# A nanobody against L-2-amino-thiazoline-4-carboxylic acid hydrolase

The target was L-2-amino-thiazoline-4-carboxylic acid hydrolase from a Chloroflexota bacterium.

Target sequence: MDTSNMTEGQRRMWDQLVTILLYGLEKGLWDMLGEASFAVTNTVGREMLRVMQEAGLQLDQEDPGELVAEIGRRFVADMAIAESFDIEKENSTVALRVHKCLLMDVEKKLLDQGIKPFMCPFLNIAMAALRERTGGATTITQFDVNPETHRCLLRFQLLD

Starting nanobody, numbered sequentially rather than by an antibody scheme: QVQLQESGGGLVQAGGSLRLSCAASGRTSYINVMGWFRKAPGKEREFVAAINLKDGSTYYADSVKGRFAFSRDNAKNTVYLQMNSLKPEDTAVYYCVAKLWGSDIYSDEDSYYYWGQGTQVTVSS

Modelled complex:
């Protein structure tokens, strides 16, 4: 799709459409499945990862922290879906802090209704990539989203 | 919609006690942690205490440990913070906080999405 000739008003409507679609999908899944919606994230993450690799994402890094950093660089530098990220590595834990993600409006709508967001590209893709490298031996030990502070806190535990 | 309402603040002499309450209303069944932060004039917000609602574990900042204690009323979705041996440096606006799911990192205010409007606690010397 060529968006290079969009008016400013059309571009705003495109951004709103992404928000509407993602919110509708998450809310609809939640209304049907409740907490079982979290089980969808593994399959979603694998498919999103596959599409991004077809689009040129290369994950050659052997170190799990560097692998997550490469995903972060793709999202921030290439896709501009967040303003910045930080990584903290300690032992078998990789912590990722994301700043000013474009999807915060979706997450705010869900949180305002007491619904834990489960569709975050950083979460879904990083978890899929780490699980592929560890043969499934990766768990999420922190996923906190705060649209008011514009921060998303992720922590992955690598089981050895 | 999740809403948090604090109560129980007020003026007390040093050495005295107060009990803060926080009632959660709305879609509260997924709240896993409730707690308190406080803001004194000229200071940053600081963590005071938190309780894990699933297992009952409590966590306290060092400055209040041994003086403050949690209790709860599960039937009313309410937690209480008993504050004993109050000092002038405990003077602050106390905010109830909550989160749906997260880590055992309780002192990071960024991990809490739900905030009450605050209740003033003033400890006179």
């Amino acid at each position: 799709m060529d968006t290079s000739n969009m008016t400013e008003g059309q571009r705003r409507m495109w951004d709103q459409l992404v928000t509407i679609l993602l919110y509708g999908l998450e809310k609809g899944l939640w209304d049907m499945l409740g907490e079982a919606s979290f089980a969808v994230t593994n399959t979603v993450g694998r498919e999103m990862l596959r599409v991004m690799q077809e689009a040129g994402l290369q994950l050659d890094q052997e170190d799990p922290g560097e692998l997550v950093a490469e995903i972060g660089r793709r999202f921030v530098a290439d896709m501009a879906i967040a303003e910045s990220f930080d990584i903290e590595k300690e032992n078998s834990t990789v912590a990722l802090r994301v700043h000013k993600c474009l999807l915060m409006d979706v997450e705010k709508k869900l949180l305002d209704q007491g619904i834990k967001p489960f569709m975050c590209p950083f979460l879904n893709i990083a978890m899929a990539a780490l699980r592929e490298r560890t043969g499934g031996a990766t768990t999420i030990t922190q996923f906190d989203v705060n649209p008011e502070t514009h921060r998303c806190l992720l922590r992955f535990q690598l089981l050895d | 919609q999740v809403q948090l309402q604090e109560s129980g603040g007020g003026l007390v002499q040093a050495g005295g006690s107060l009990r803060l309450s926080c009632a959660a209303s709305g879609r509260t069944s997924y709240i896993n942690v409730m707690g308190w932060f406080r803001k004194a004039p000229g200071k940053e917000r600081e963590f005071v205490a938190a309780i894990n609602l699933k297992d009952g574990s409590t966590y306290y900042a060092d400055s209040v440990k041994g003086r403050f204690a949690f209790s709860r009323d599960n039937a009313k979705n309410t937690v209480y913070l008993q504050m004993n041996s109050l000092k002038p440096e405990d003077t602050a606006v106390y905010y109830c906080v909550a989160k749906l799911w997260g880590s055992d990192i309780y002192s990071d205010e960024d991990s809490y999405y739900y905030w009450g409007q605050g209740t003033q606690v003033t400890v006179s010397s």

Every structure and binding effect described here was predicted by computation, not measured.

## CDR3 beside the target's Leu111

With L100I made in the starting nanobody, binding was predicted to be better. The binder's Leu100 had packed against the target's Gly114, Ile115 and Lys116. Isoleucine kept Gly114 and Ile115 but traded Lys116 for Leu111, so its earlier branching may have suited this nonpolar patch.

Elsewhere, the binder's Glu109 gained a backbone hydrogen bond to the target's Asn146, and its Asp110 came to rest against Asn146 and Leu153. The binder's Tyr30 left the target's Trp30 and Glu35, and its Trp101 left Phe143. This mutant became the template.

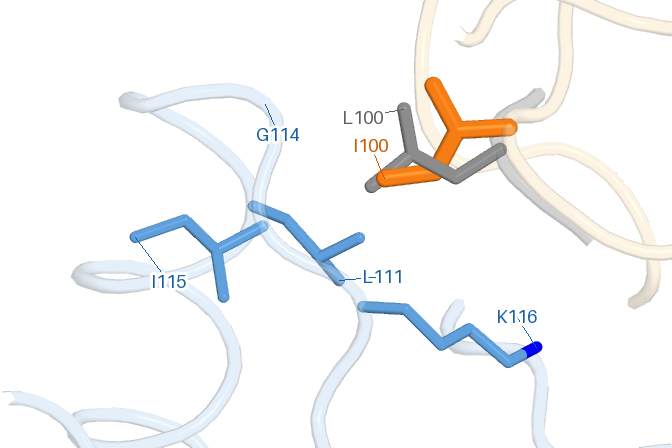
L100I near the target's Leu111, Gly114, Ile115 and Lys116, with the old side chain gray, the new one orange and target residues blue. These views use one predicted model apiece and draw its polar contacts as dashes; only those that persist from model to model count as bonds in the text.

## CDR3 facing the target's Arg97, Gln142 and Arg151

Carrying D110E, the binder was predicted to bind far more weakly than the template. Its Asp110 had formed salt bridges with the target's Arg97 and Arg151, hydrogen-bonded to Asn146 and Thr149, and packed against Asn146, Arg151 and Leu153. The mutant could not be placed reliably on the target. Glutamate keeps the charge, so its extra methylene probably put the carboxylate out of register with these partners.

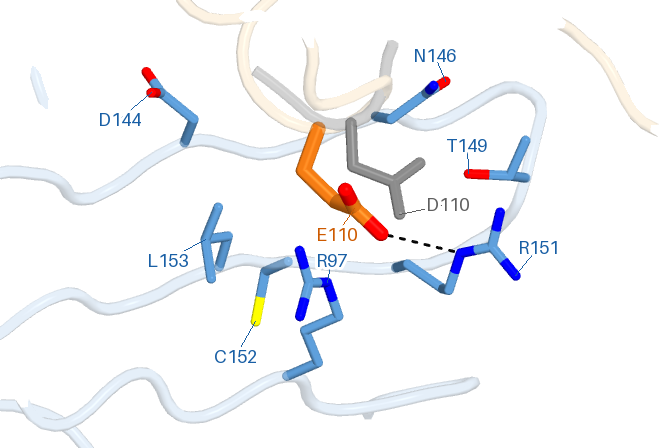
D110E among the target's Arg97, Asn146, Thr149, Arg151 and Leu153.

Following D110Q, the modelled complex showed greatly impaired binding, and its arrangement was uncertain. Glutamine is both longer than aspartate and neutral. It can form hydrogen bonds, but cannot make salt bridges with the target's Arg97 and Arg151.

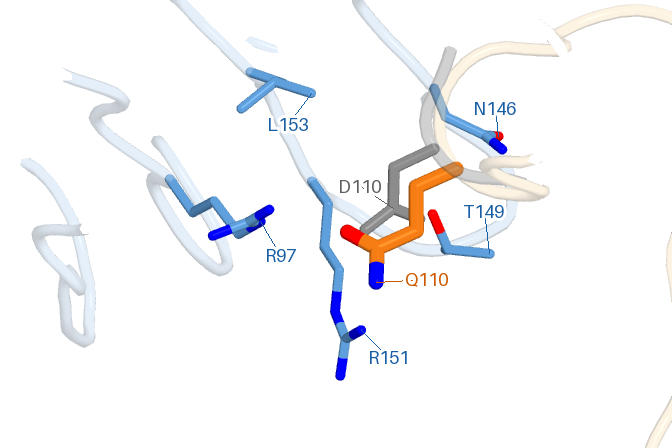
D110Q with the target's Arg97, Asn146, Thr149 and Arg151.

Relative to the template, D110N made the nanobody a much poorer predicted binder, again with no dependable binding geometry. Asparagine nearly matches aspartate in size but lacks its charge. Together with the glutamate result, this suggested that the target's arginines called for both a negative charge and a short reach.

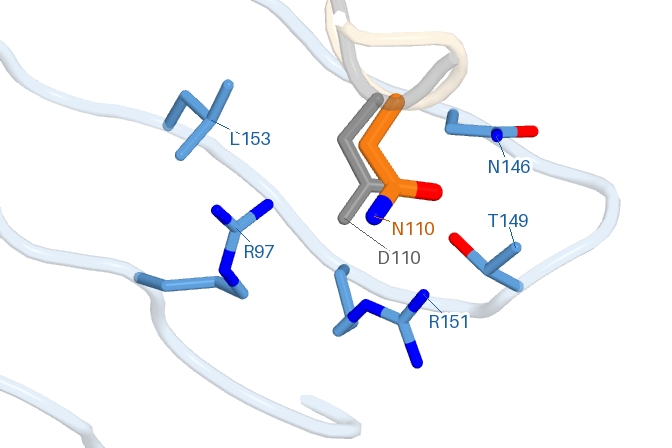
D110N laid onto the template's pose, near the target's Arg97, Asn146, Thr149 and Arg151.

Introduced into the template, S111N was a large setback for predicted binding. The binder's Ser111 had hydrogen-bonded to the target's Gln142, whereas the mutant had no trustworthy placement. Asparagine can also form hydrogen bonds, but its larger amide may not have fitted where the small hydroxyl sat.

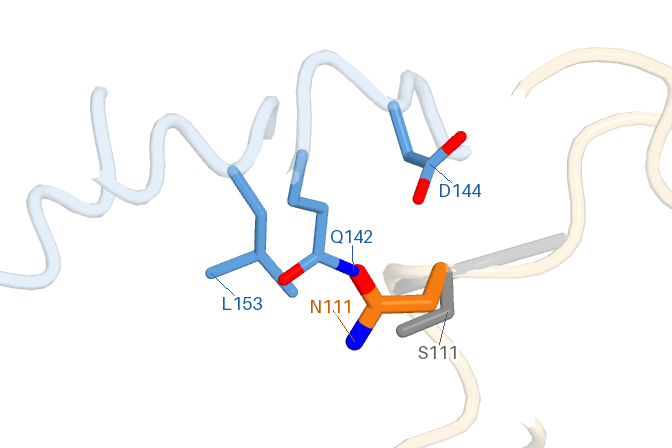
S111N laid onto the template's pose, beside the target's Gln142, Asp144 and Leu153.

The S111H variant had far lower computed affinity than the template, and its position on the target was unresolved. An imidazole ring replaced the hydroxyl that had bonded to the target's Gln142. Both larger polar residues had fared badly, which pointed to limited room or a strict hydrogen-bond geometry.

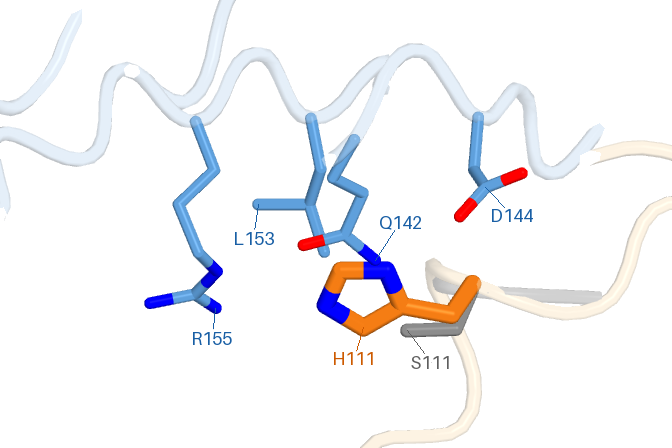
S111H laid onto the template's pose, beside the target's Gln142, Asp144, Leu153 and Arg155.

With D108Q made, binding was expected to be far poorer. The binder's Asp108 had formed a salt bridge with the target's Arg97, a partner it shared with Asp110. Glutamine removed the charge and lengthened the side chain, and no convincing complex emerged. Losing that salt bridge was a plausible cause.

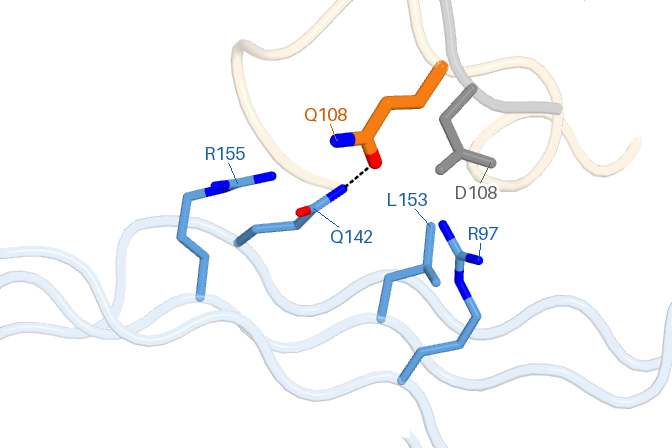
D108Q near the target's Arg97, Gln142, Leu153 and Arg155.

## CDR1 and the CDR3 positions from 106 to 112

Carrying R27I/D110E, the binder was severely impaired in predicted binding and could not be positioned with confidence. Its Arg27, in CDR1, had leaned on the target's Gln113 and hydrogen-bonded to that residue's backbone, a bond the isoleucine side chain cannot make. D110E alone had already caused a large loss, so the pair showed only that R27I did not rescue it.

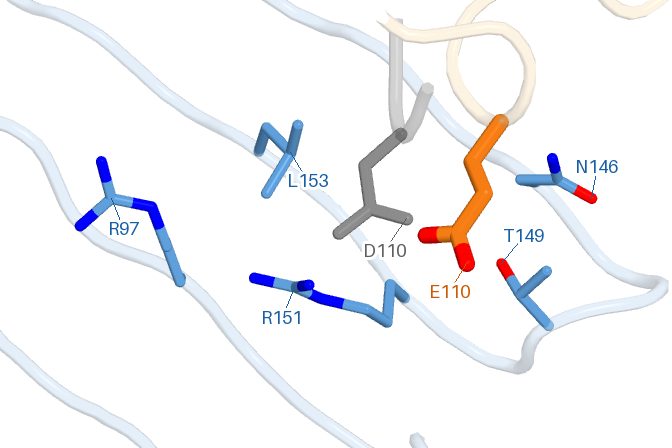
The D110E change of R27I/D110E, with the target's Arg97, Asn146, Thr149 and Arg151.

Following Y112R, the complex showed much weaker computed binding and no well-defined arrangement. The binder's Tyr112 had only grazed the target's Val145, Asn146 and Pro147, so its contacts did not explain the loss. The ring may have supported the CDR3 conformation, or a positive charge may have disturbed the loop's acidic residues.

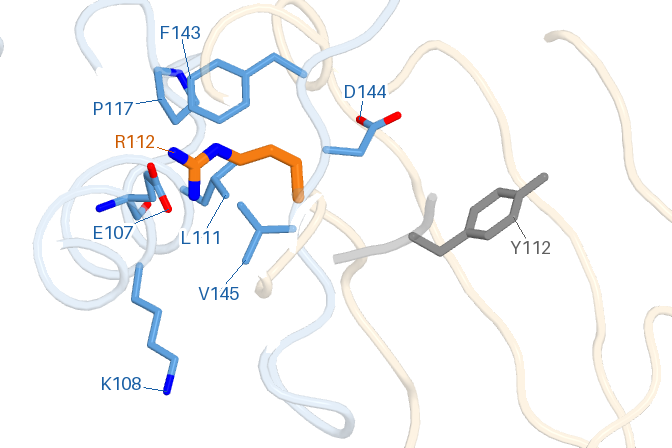
Y112R laid onto the template's pose, with the target's Lys108, Leu111, Phe143, Asp144 and Val145.

Compared with the template, Y106V made the nanobody a far poorer binder in the prediction, with no reliable placement. Its Tyr106 had lain against the target's Gln142. Valine is short and branched, and probably could not replace the ring's reach or flat surface.

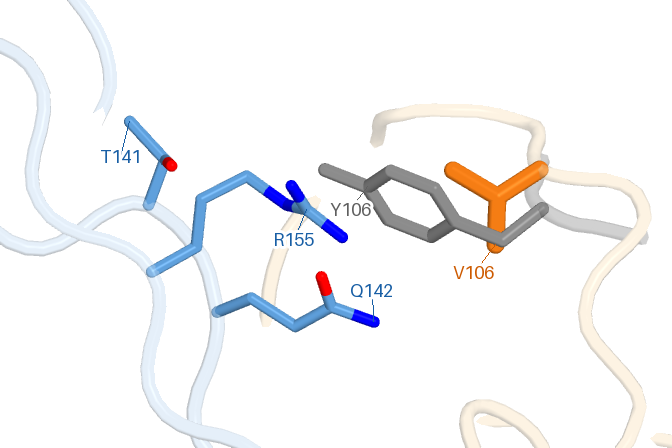
Y106V near the target's Thr141, Gln142 and Arg155.

Introduced into the template, D108N was a major setback for modelled binding and left the complex ill-defined. Asparagine preserved the size of the binder's Asp108 but not its salt bridge to the target's Arg97. Since both amides had lost heavily, the missing charge was the likeliest explanation.

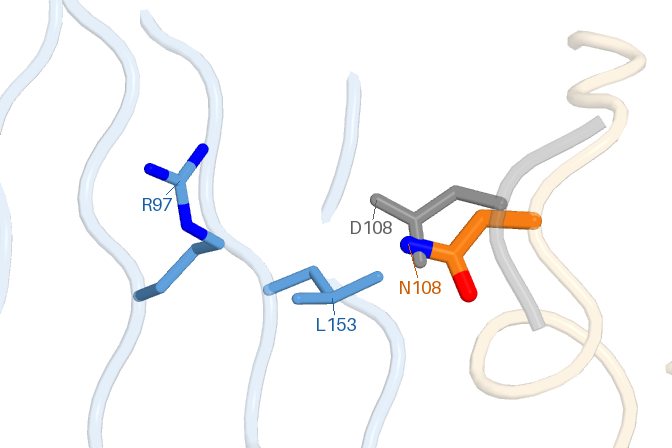
D108N beside the target's Arg97 and Leu153.

## CDR3 near the target's Lys116 and Asp144

The W101Q variant had far higher predicted affinity than the template. The binder's Trp101 had packed against the target's Trp30, Glu35 and Lys116, and glutamine kept only Lys116. Elsewhere, the binder's Ser103 gained contact with the target's Gln142, while its Arg27 stopped packing on Gln113.

These contacts did not readily account for so large a gain. A smaller, flexible, polar side chain may have let CDR3 settle better than the bulky indole had. This mutant became the template, carrying L100I/W101Q.

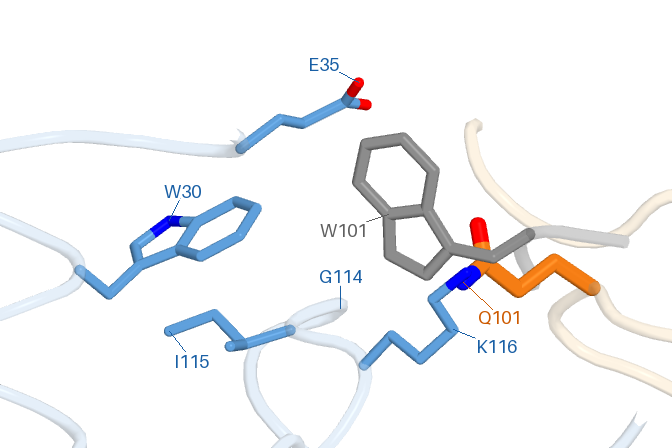
W101Q with the target's Trp30, Glu35, Gly114, Ile115 and Lys116.

With K99R/S107I added, binding was expected to be better than the template's. The binder's Arg99 kept the salt bridge that Lys99 had made with the target's Asp144, while neither serine nor isoleucine at 107 touched the target consistently. The binder's Gln101 gained packing on the target's Leu111 and a hydrogen bond to the Phe143 backbone, and its Tyr30 bonded to the Gln113 backbone. The binder's Ser103 and Asp110 lost their packing on the target's Gln142 and Leu153, respectively.

The new backbone bonds suggested better-seated loops, but neither change was tried alone, so neither could take the credit. Both were carried into the template.

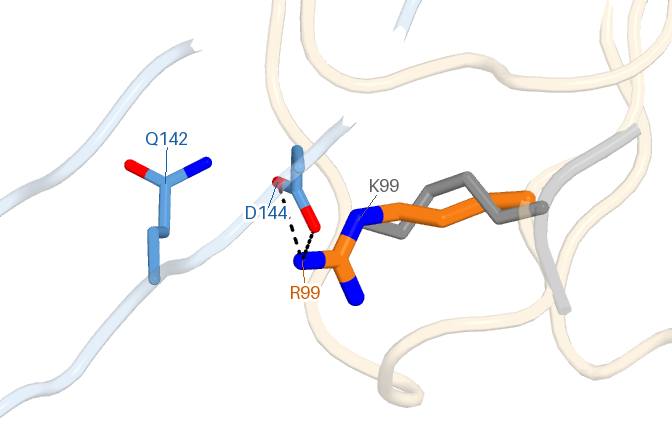
The K99R change of K99R/S107I, near the target's Gln142 and Asp144.

## CDR3 along the target's Gln142 and Asn146

Carrying Y106F, the binder was about unchanged in predicted binding. Its Phe106 packed against the target's Gln142 as tyrosine had, although its Gln101 lost packing on Asp144. Set beside the earlier valine result, this suggested that the ring mattered and the hydroxyl was dispensable. The template kept tyrosine.

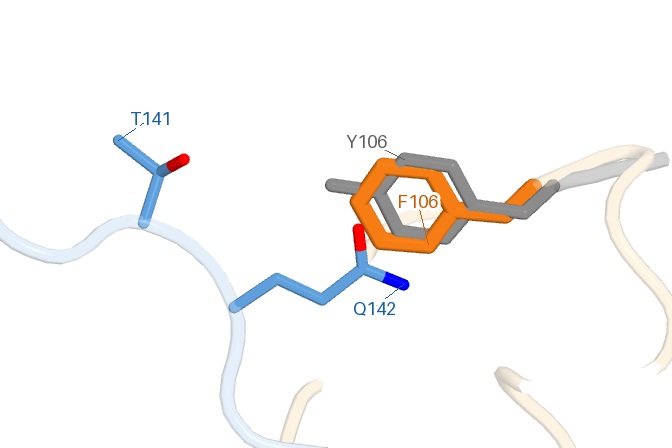
Y106F beside the target's Thr141 and Gln142.

Following D110W/Y112F, the modelled complex showed sharply impaired binding and no credible geometry. Tryptophan put a large neutral ring where the binder's Asp110 had engaged the target's Arg97, Arg151, Asn146 and Thr149. Phenylalanine removed the hydroxyl from the binder's Tyr112, which had only brushed the target's Val145 and Asn146. Earlier results made D110W the likelier cause, though the effect of Y112F could not be separated.

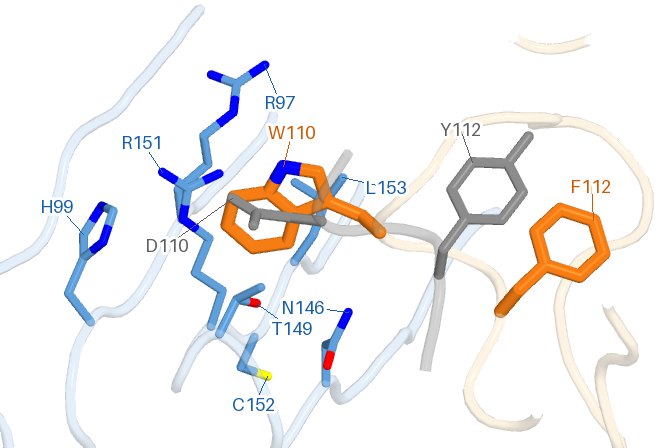
D110W/Y112F with the target's Arg97, Asn146, Thr149, Arg151 and Leu153.

## What the target wants from a binder

The best design carried K99R/L100I/W101Q/S107I. It was predicted to bind far better than the starting nanobody, with a confidently modelled interface.

Final sequence: QVQLQESGGGLVQAGGSLRLSCAASGRTSYINVMGWFRKAPGKEREFVAAINLKDGSTYYADSVKGRFAFSRDNAKNTVYLQMNSLKPEDTAVYYCVARIQGSDIYIDEDSYYYWGQGTQVTVSS

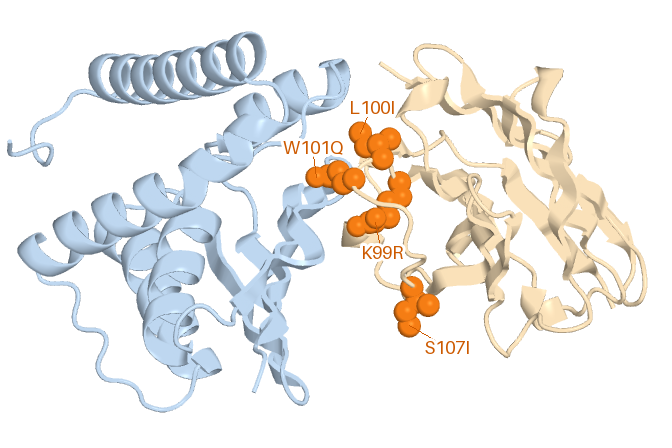
The final complex, with the target pale blue, the binder pale orange and side chains that differ from the start as orange spheres.

The predictions favored an interface carried mainly by CDR3. The binder needed a short acid at 110 for the target's Arg97, Arg151, Asn146 and Thr149, and a negative charge at 108 for Arg97. Its small Ser111 hydrogen-bonded to the target's Gln142 and Asp144, and an aromatic ring at 106 lay against Gln142.

Beside the target's Leu111, the predictions favored isoleucine at binder position 100 and glutamine at 101, whose final hydrogen bonds reached the backbone of the target's Phe143 and Val145. A basic residue at 99 paired with the target's Asp144, with arginine favored only as tested alongside Ile107.

Other contacts were modelled but never probed. The binder's Glu109 paired with the target's Arg151, its Tyr113 and Tyr114 hydrogen-bonded to Asp112, and its framework Trp115 bonded to Asn146.

The predictions argued against lengthening or neutralizing the binder's Asp110, neutralizing Asp108, enlarging Ser111, removing the ring at 106, placing arginine at 112 or keeping tryptophan at 101.